Q: What surface of the target does the binder cover?

A: The target is a MarR family DNA-binding transcriptional regulator from Sphingomonadales. The binder, a nanobody, covers one face of a helix and a neighbouring loop. All structures and binding outcomes here are computed predictions rather than measurements.

Q: This is the target sequence: MSDASLSGWMRALVGYVRSGEPDLTNRQMALLMIVYLTPGPHTVRGLARVLGVSKPVVTRALNTLGALGYLRRERDQDDRRNVFVVRTSSGADFLEGFKRNIRGSERGGDRDPDRRPALGQLAHAHR

And this is the starting nanobody: QVQLQESGGGLVQAGGSLRLSCVASGRTISDDVSVWFRQAPGKERKFVAAILGRHTNYAESVKGRFTISRDNAKNTVHLQMNSLKPEDTAVYYCHSDDRRSDEEYWGKGTQVTVSS

The predicted pose of the binder on its target:
Amino acid sequence: MSDASLSGWMRALVGYVRSGEPDLTNRQMALLMIVYLTPGPHTVRGLARVLGVSKPVVTRALNTLGALGYLRRERDQDDRRNVFVVRTSSGADFLEGFKRNIRGSERGGDRDPDRRPALGQLAHAHR
Amino acid sequence: QVQLQESGGGLVQAGGSLRLSCVASGRTISDDVSVWFRQAPGKERKFVAAILGRHTNYAESVKGRFTISRDNAKNTVHLQMNSLKPEDTAVYYCHSDDRRSDEEYWGKGTQVTVSS
């Protein structure tokens, strides 16, 4: 990742912090984005596999995101043993705000055709 | 040891008000997601309200009647319950989710009884 790309990521994060939106952990944000940006159905086991974490970790994140109104769990009408993780209008609105922060950072960044080795993603630490 | 202690429950007539408090000890909860749940007899525990920073979220059944708030100086979360109905009768539980350590904490609950 180039320094320009990392600066763009920094500006998006600063925009998110300034937005006054709830300050989600990296794990919570990643789980939220998986549910909204990839096709379902989403289950606890499936999300645990994608994130590379245990089912209890996913369950805690779902409980928290659910309490904030950003996700909910819905029992399958045809087989009540099945529970799916579904989107909400509030979660969609939150991510629209995040997309605007990303777009704002891209407007501030300039393309640099002479890019150099990229650094890794910095979203590994829990804040 | 971390403990959450609810108070403010009791018996009240329909249309009345109660204010629940949840005092935390053993850690500061100002950065936690704080949640109120309730459990009616024979029913599963259900979400009531949550707060993180300035963001709040409410169950549909309590919107406009209940207000969650936090007093960081007293390490306390409150639930102001107005226009109470008999269907609000339940044990109310305080929950706090520690975002840093993957720990969660539960209070022992406080009984709210609303008579018609």

With each chain numbered sequentially, not by an antibody scheme, how do they meet?

A: The nanobody's CDR1 and framework rest on the target helix at Thr64 and Ala67. CDR2 touches target Pro22, Leu68 and Tyr70, while acidic CDR3 residues form salt bridges with target Arg27 and Arg60.

Q: What does changing binder Arg100 to Tyr in CDR3 do?

A: Predicted binding is essentially unchanged. Neither side chain keeps a lasting contact with the target, which may be why trading a positive charge for an aromatic ring matters little. The starting design remains the baseline, the best so far, on which each change is made.

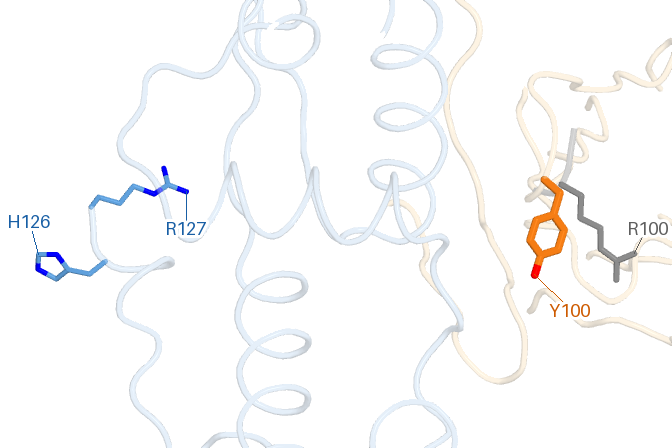
Binder Arg100 to Tyr is shown with target His126 and Arg127, with the old side chain gray, the new one orange and target residues blue. These views use one predicted model apiece and draw its polar contacts as dashes; a bond that most other predictions lack is treated as absent in the text.

Q: What about binder Asp97 to Val together with Arg99 to Phe, both in CDR3?

A: The pair is predicted to boost binding greatly and becomes the baseline. Asp97 forms a salt bridge with target Arg60 and a hydrogen bond with Thr64, whereas Val only grazes Thr64. Arg99 bonds to the backbone of target Asp23 and touches Thr25. Phe instead nestles among target Asp23, Leu24, Gln28, Thr64 and Leu68, with its backbone bonded to Gln28. Burying a ring between loop and helix plausibly outweighs the lost polar contacts, though neither change can be credited alone.

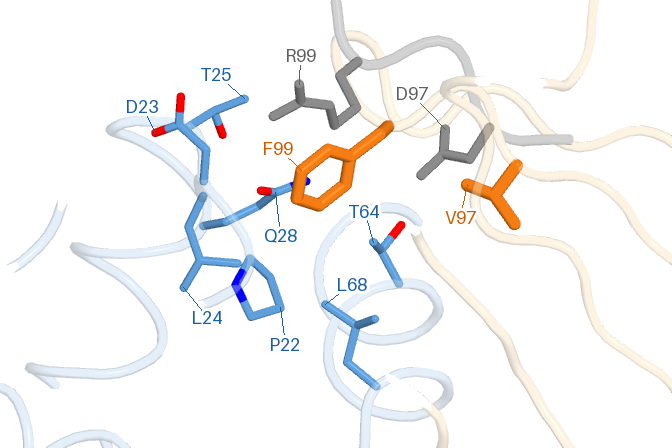
Binder Asp97 to Val and Arg99 to Phe are shown with target residues including Asp23, Leu24, Gln28, Thr64 and Leu68.

Q: And binder Arg100 to Asp with Glu104 to Gln, in the same loop?

A: This design is far less likely to bind, by the model, and is dropped. In the current baseline, Arg100 touches target Thr25, a contact Asp loses. Gln104 stays against target Asn63 but lacks the glutamate's hydrogen bond. Binder His55 also loses its bond to the target backbone. Either change could be responsible.

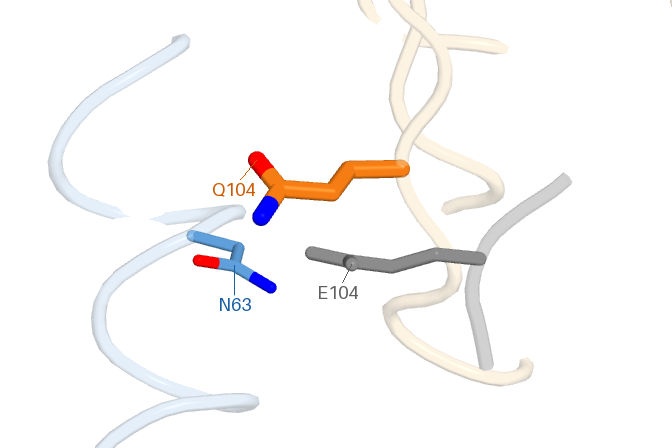
Binder Glu104 to Gln is shown beside target Asn63.

Q: How does binder Asp102 to His, also in CDR3, fare?

A: Predicted binding is sharply reduced, so the baseline stands. Asp pairs with target Arg27, hydrogen bonds to Gln28 and Thr64, and lies against Arg60 and Ala61. His keeps only the Arg60 contact, suggesting that its bulkier ring fits this spot poorly.

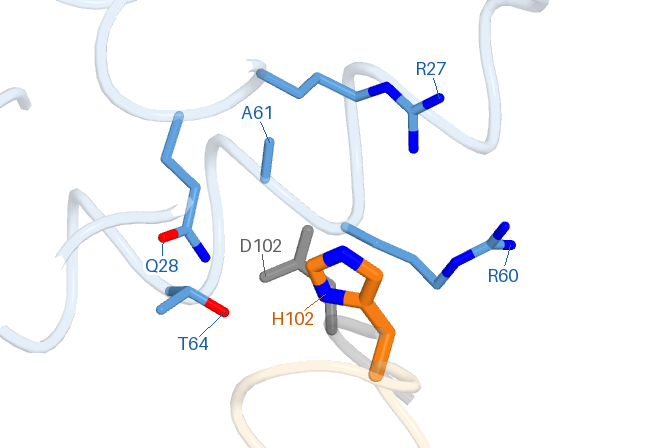
Binder Asp102 to His is shown with target Arg27, Gln28, Arg60, Ala61 and Thr64.

Q: What happens in CDR2 with binder His55 to Leu?

A: It is predicted to impair binding and is not kept. Both side chains touch target Pro22, Leu68 and Tyr70, but Leu cannot make histidine's hydrogen bond to the Leu68 backbone. That bond, or the flat shape of the ring, may matter in this pose.

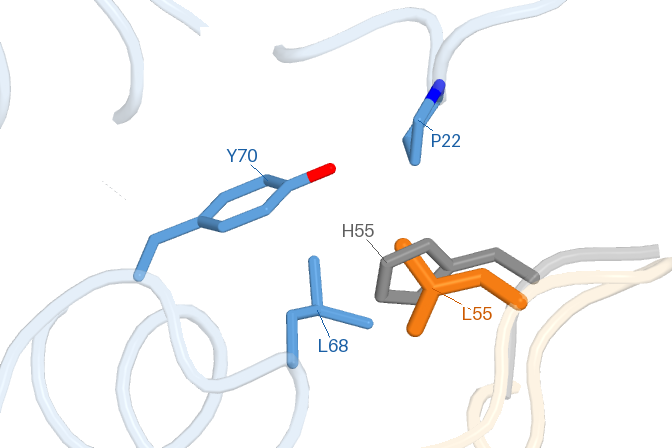
Binder His55 to Leu is shown with target Pro22, Leu68 and Tyr70.

Q: What about binder Asp102 to Gly?

A: Predicted binding is improved, and Gly102 joins the baseline. The salt bridge to target Arg27 and the other aspartate contacts give way to a hydrogen bond from the glycine backbone to target Asn63. The nanobody shifts, bringing its Val33 and Val35 onto target Ala67 and moving its Phe47 onto target Leu68. Since His also loses the salt bridge yet fares badly, the benefit may come from glycine's small size and flexibility, which could let the binder settle differently.

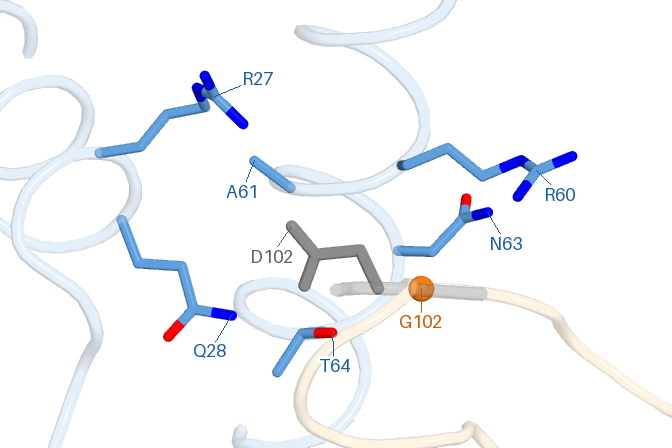
Binder Asp102 to Gly is shown with target Arg27, Gln28, Arg60, Ala61, Asn63 and Thr64.

Q: And binder Phe99 to Thr?

A: By the model, this design is less likely to bind, so Phe stays. Thr preserves the backbone hydrogen bonds to target Gln28 and Thr64 but loses the packing against Asp23, Leu24 and Thr64. The ring therefore seems to contribute by filling space that a short side chain cannot reach.

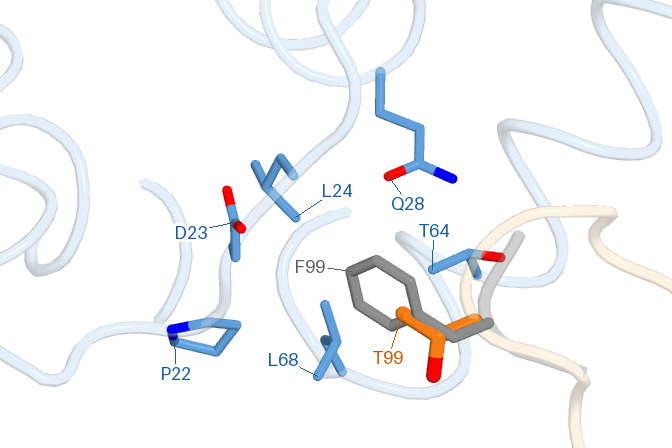
Binder Phe99 to Thr is shown with target Pro22, Asp23, Leu24, Gln28, Thr64 and Leu68.

Q: What does binder Val33 to Ser do in CDR1?

A: It is predicted to diminish binding severely and is discarded. Val sits against target Ala67 and Leu68, a nonpolar patch that a small hydroxyl side chain would probably cover poorly. The variant cannot be placed reliably on the target, so that reading rests on the old contacts alone.

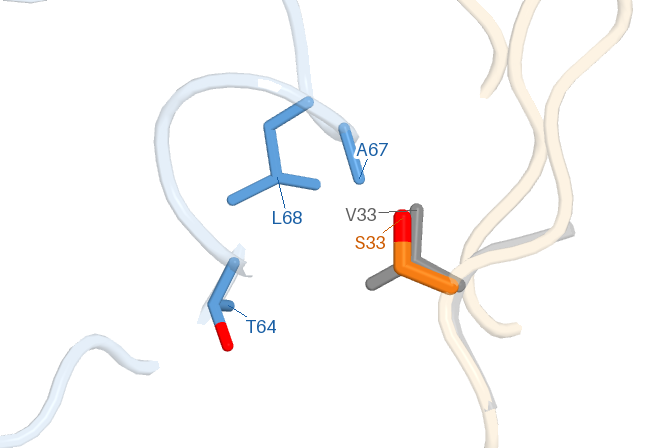
Binder Val33 to Ser is laid onto the baseline pose, with target Thr64, Ala67 and Leu68.

Q: How about binder Asn57 to His in CDR2?

A: Predicted binding is reduced, and Asn is retained. Asn hydrogen bonds to both target Ser90 and the backbone of Leu68, while His holds only Ser90. Binder Phe47 also leaves target Leu68 and Gly69. The compact amide appears better shaped to bridge these partners.

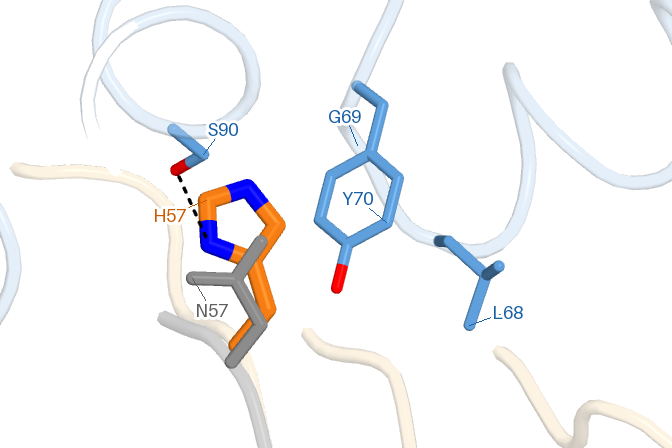
Binder Asn57 to His is shown with target Leu68, Gly69, Tyr70 and Ser90.

Q: What comes of binder His55 to Trp?

A: This is predicted to improve binding, and Trp55 enters the baseline. In the shifted pose, His touches target Pro22 and hydrogen bonds to Tyr70. Trp lies across target Pro22, Leu68 and Tyr70 and bonds to Glu21. Binder Phe99 also gains contact with target Pro22, although binder Leu52 leaves target Leu68. The broader ring probably covers this largely nonpolar patch more fully.

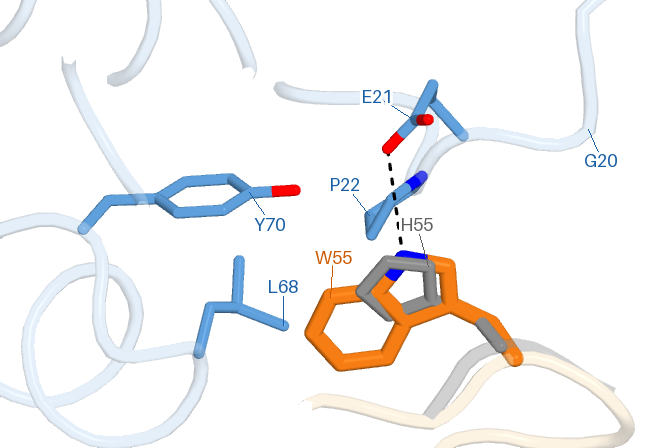
Binder His55 to Trp is shown with target Gly20, Glu21, Pro22, Leu68 and Tyr70.

Q: And binder Ala50 to Arg in CDR2, combined with Gly102 to Asn?

A: The model makes this design far less likely to bind, and neither change is kept. Ala50 only brushes target Ala67, whereas Arg bonds to its backbone and presses on it and Leu68. Asn102 keeps the backbone bond to target Asn63, adds bonds to Gln28 and Thr64, and touches Arg60 and Ala61. But the pose moves, taking binder Phe47 off target Leu68 and Gly69, and binder Trp55 off target Tyr70. The added bulk may buy local contacts at the expense of overall fit, with neither change singled out.

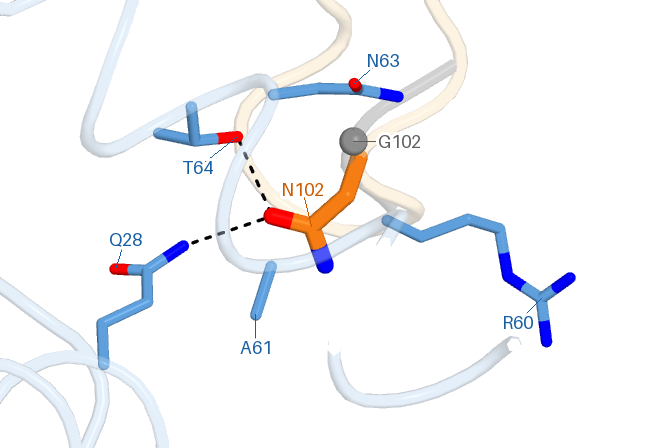
Binder Gly102 to Asn is shown with target Gln28, Arg60, Ala61, Asn63 and Thr64.

Q: What about binder Val35 to Ala in CDR1, with Trp55 to Ile?

A: Predicted binding is about the same, so the baseline holds. Ala35 scarcely reaches target Ala67, where Val rests. Ile55 touches target Glu21 and Pro22 but gives up the hydrogen bond and the contacts with Leu68 and Tyr70. Meanwhile binder Phe37 meets target Ala67, and binder Ala50 and Leu52 meet target Leu68, which may compensate.

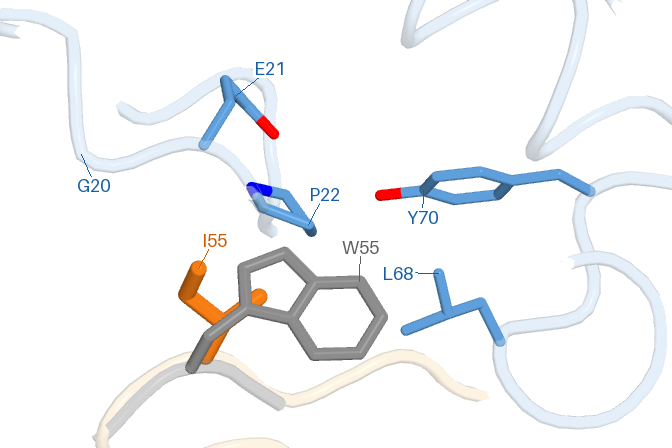
Binder Trp55 to Ile is shown with target Gly20, Glu21, Pro22, Leu68 and Tyr70.

Q: How does binder Ala50 to Glu turn out?

A: It is predicted to impair binding greatly, so Ala stays. No dependable pose emerges, leaving the glutamate's contacts unknown. Ala sits just within reach of target Ala67, and a longer, charged side chain may be hard to accommodate by that nonpolar surface.

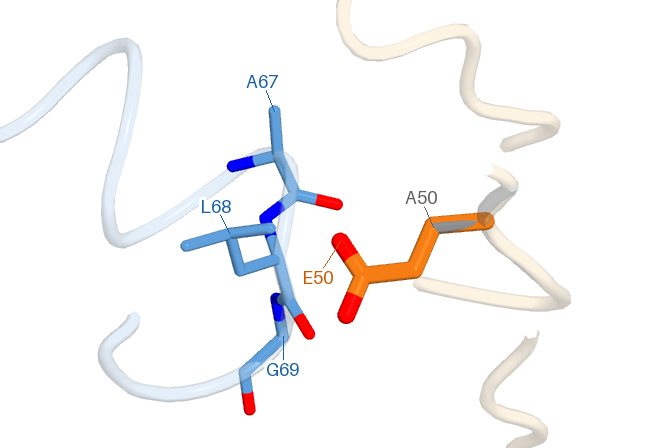
Binder Ala50 to Glu is laid onto the baseline pose, with target Ala67, Leu68 and Gly69.

Q: And binder Asn57 to Asp?

A: Predicted binding is strongly reduced, and the change is dropped. The bonds to target Leu68 and Ser90 vanish with no stable replacement. The nanobody moves, its Phe47 leaving target Leu68 and Gly69 and its Trp55 losing the bond to target Glu21. Asp matches Asn in size but cannot donate a hydrogen bond to a backbone carbonyl, a likely reason for the loss.

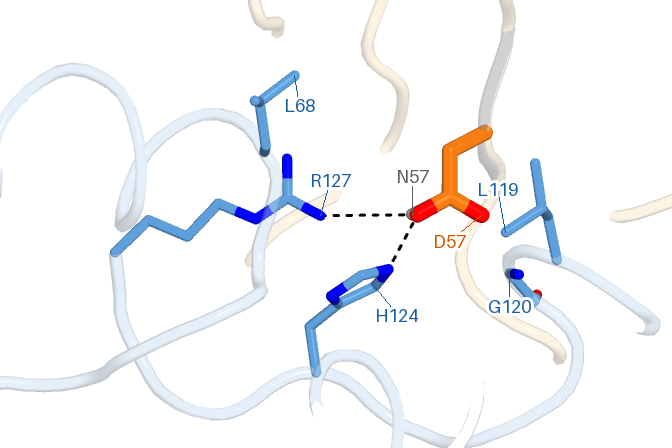
Binder Asn57 to Asp is shown with the old binder laid onto the new pose, alongside target Leu68, Leu119, Gly120, His124 and Arg127.

Q: What does binder Ser101 to Trp do in CDR3?

A: Predicted binding is practically unchanged, and the baseline stays. Both residues merely skim target Arg60, so the large ring apparently finds little to settle against.

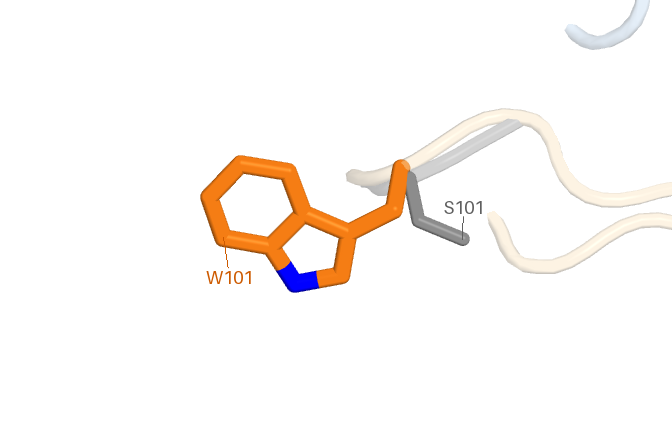
Binder Ser101 to Trp is shown with no target residue close enough to draw.

Q: Which design is best overall?

A: The one carrying binder His55 to Trp, Asp97 to Val, Arg99 to Phe and Asp102 to Gly. By the model, it is far more likely to bind than the start, and its interface is predicted with confidence.

Its sequence is: QVQLQESGGGLVQAGGSLRLSCVASGRTISDDVSVWFRQAPGKERKFVAAILGRWTNYAESVKGRFTISRDNAKNTVHLQMNSLKPEDTAVYYCHSVDFRSGEEYWGKGTQVTVSS

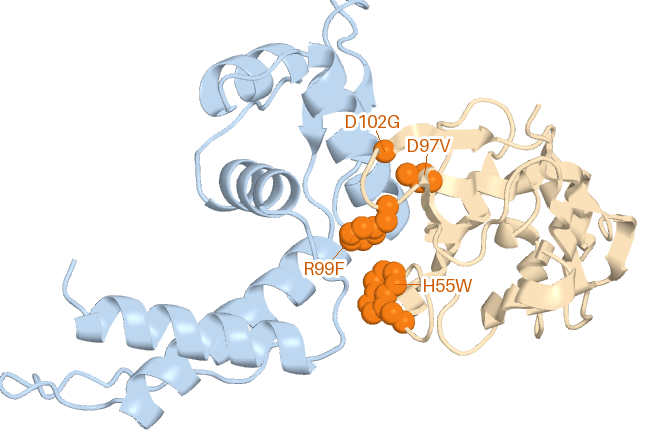
The final complex is shown with the target pale blue, the binder pale orange and side chains that differ from the start as orange spheres.

Q: What does this target want from a binder?

A: The predictions favor nonpolar cover over the helix and adjoining loop, secured by well-placed hydrogen bonds. Binder Val33, Val35, Phe47 and Val97 cover the target surface around Thr64, Ala67 and Leu68. Binder position 99 favors an aromatic ring between loop and helix. Trp does best among single changes at binder 55, although Ile paired with Ala35 is comparable. Binder 57 favors the Asn amide, bridging target Leu68 and Ser90, and binder 102 favors Gly, even at the cost of a salt bridge.

On the binder, the predictions argue against Ser at 33, long charged side chains at 50, His or Asp at 57, a short side chain at 99, bulk at 102, and Asp100 combined with Gln104. Aromatic rings at 100 or 101 bring no predicted gain.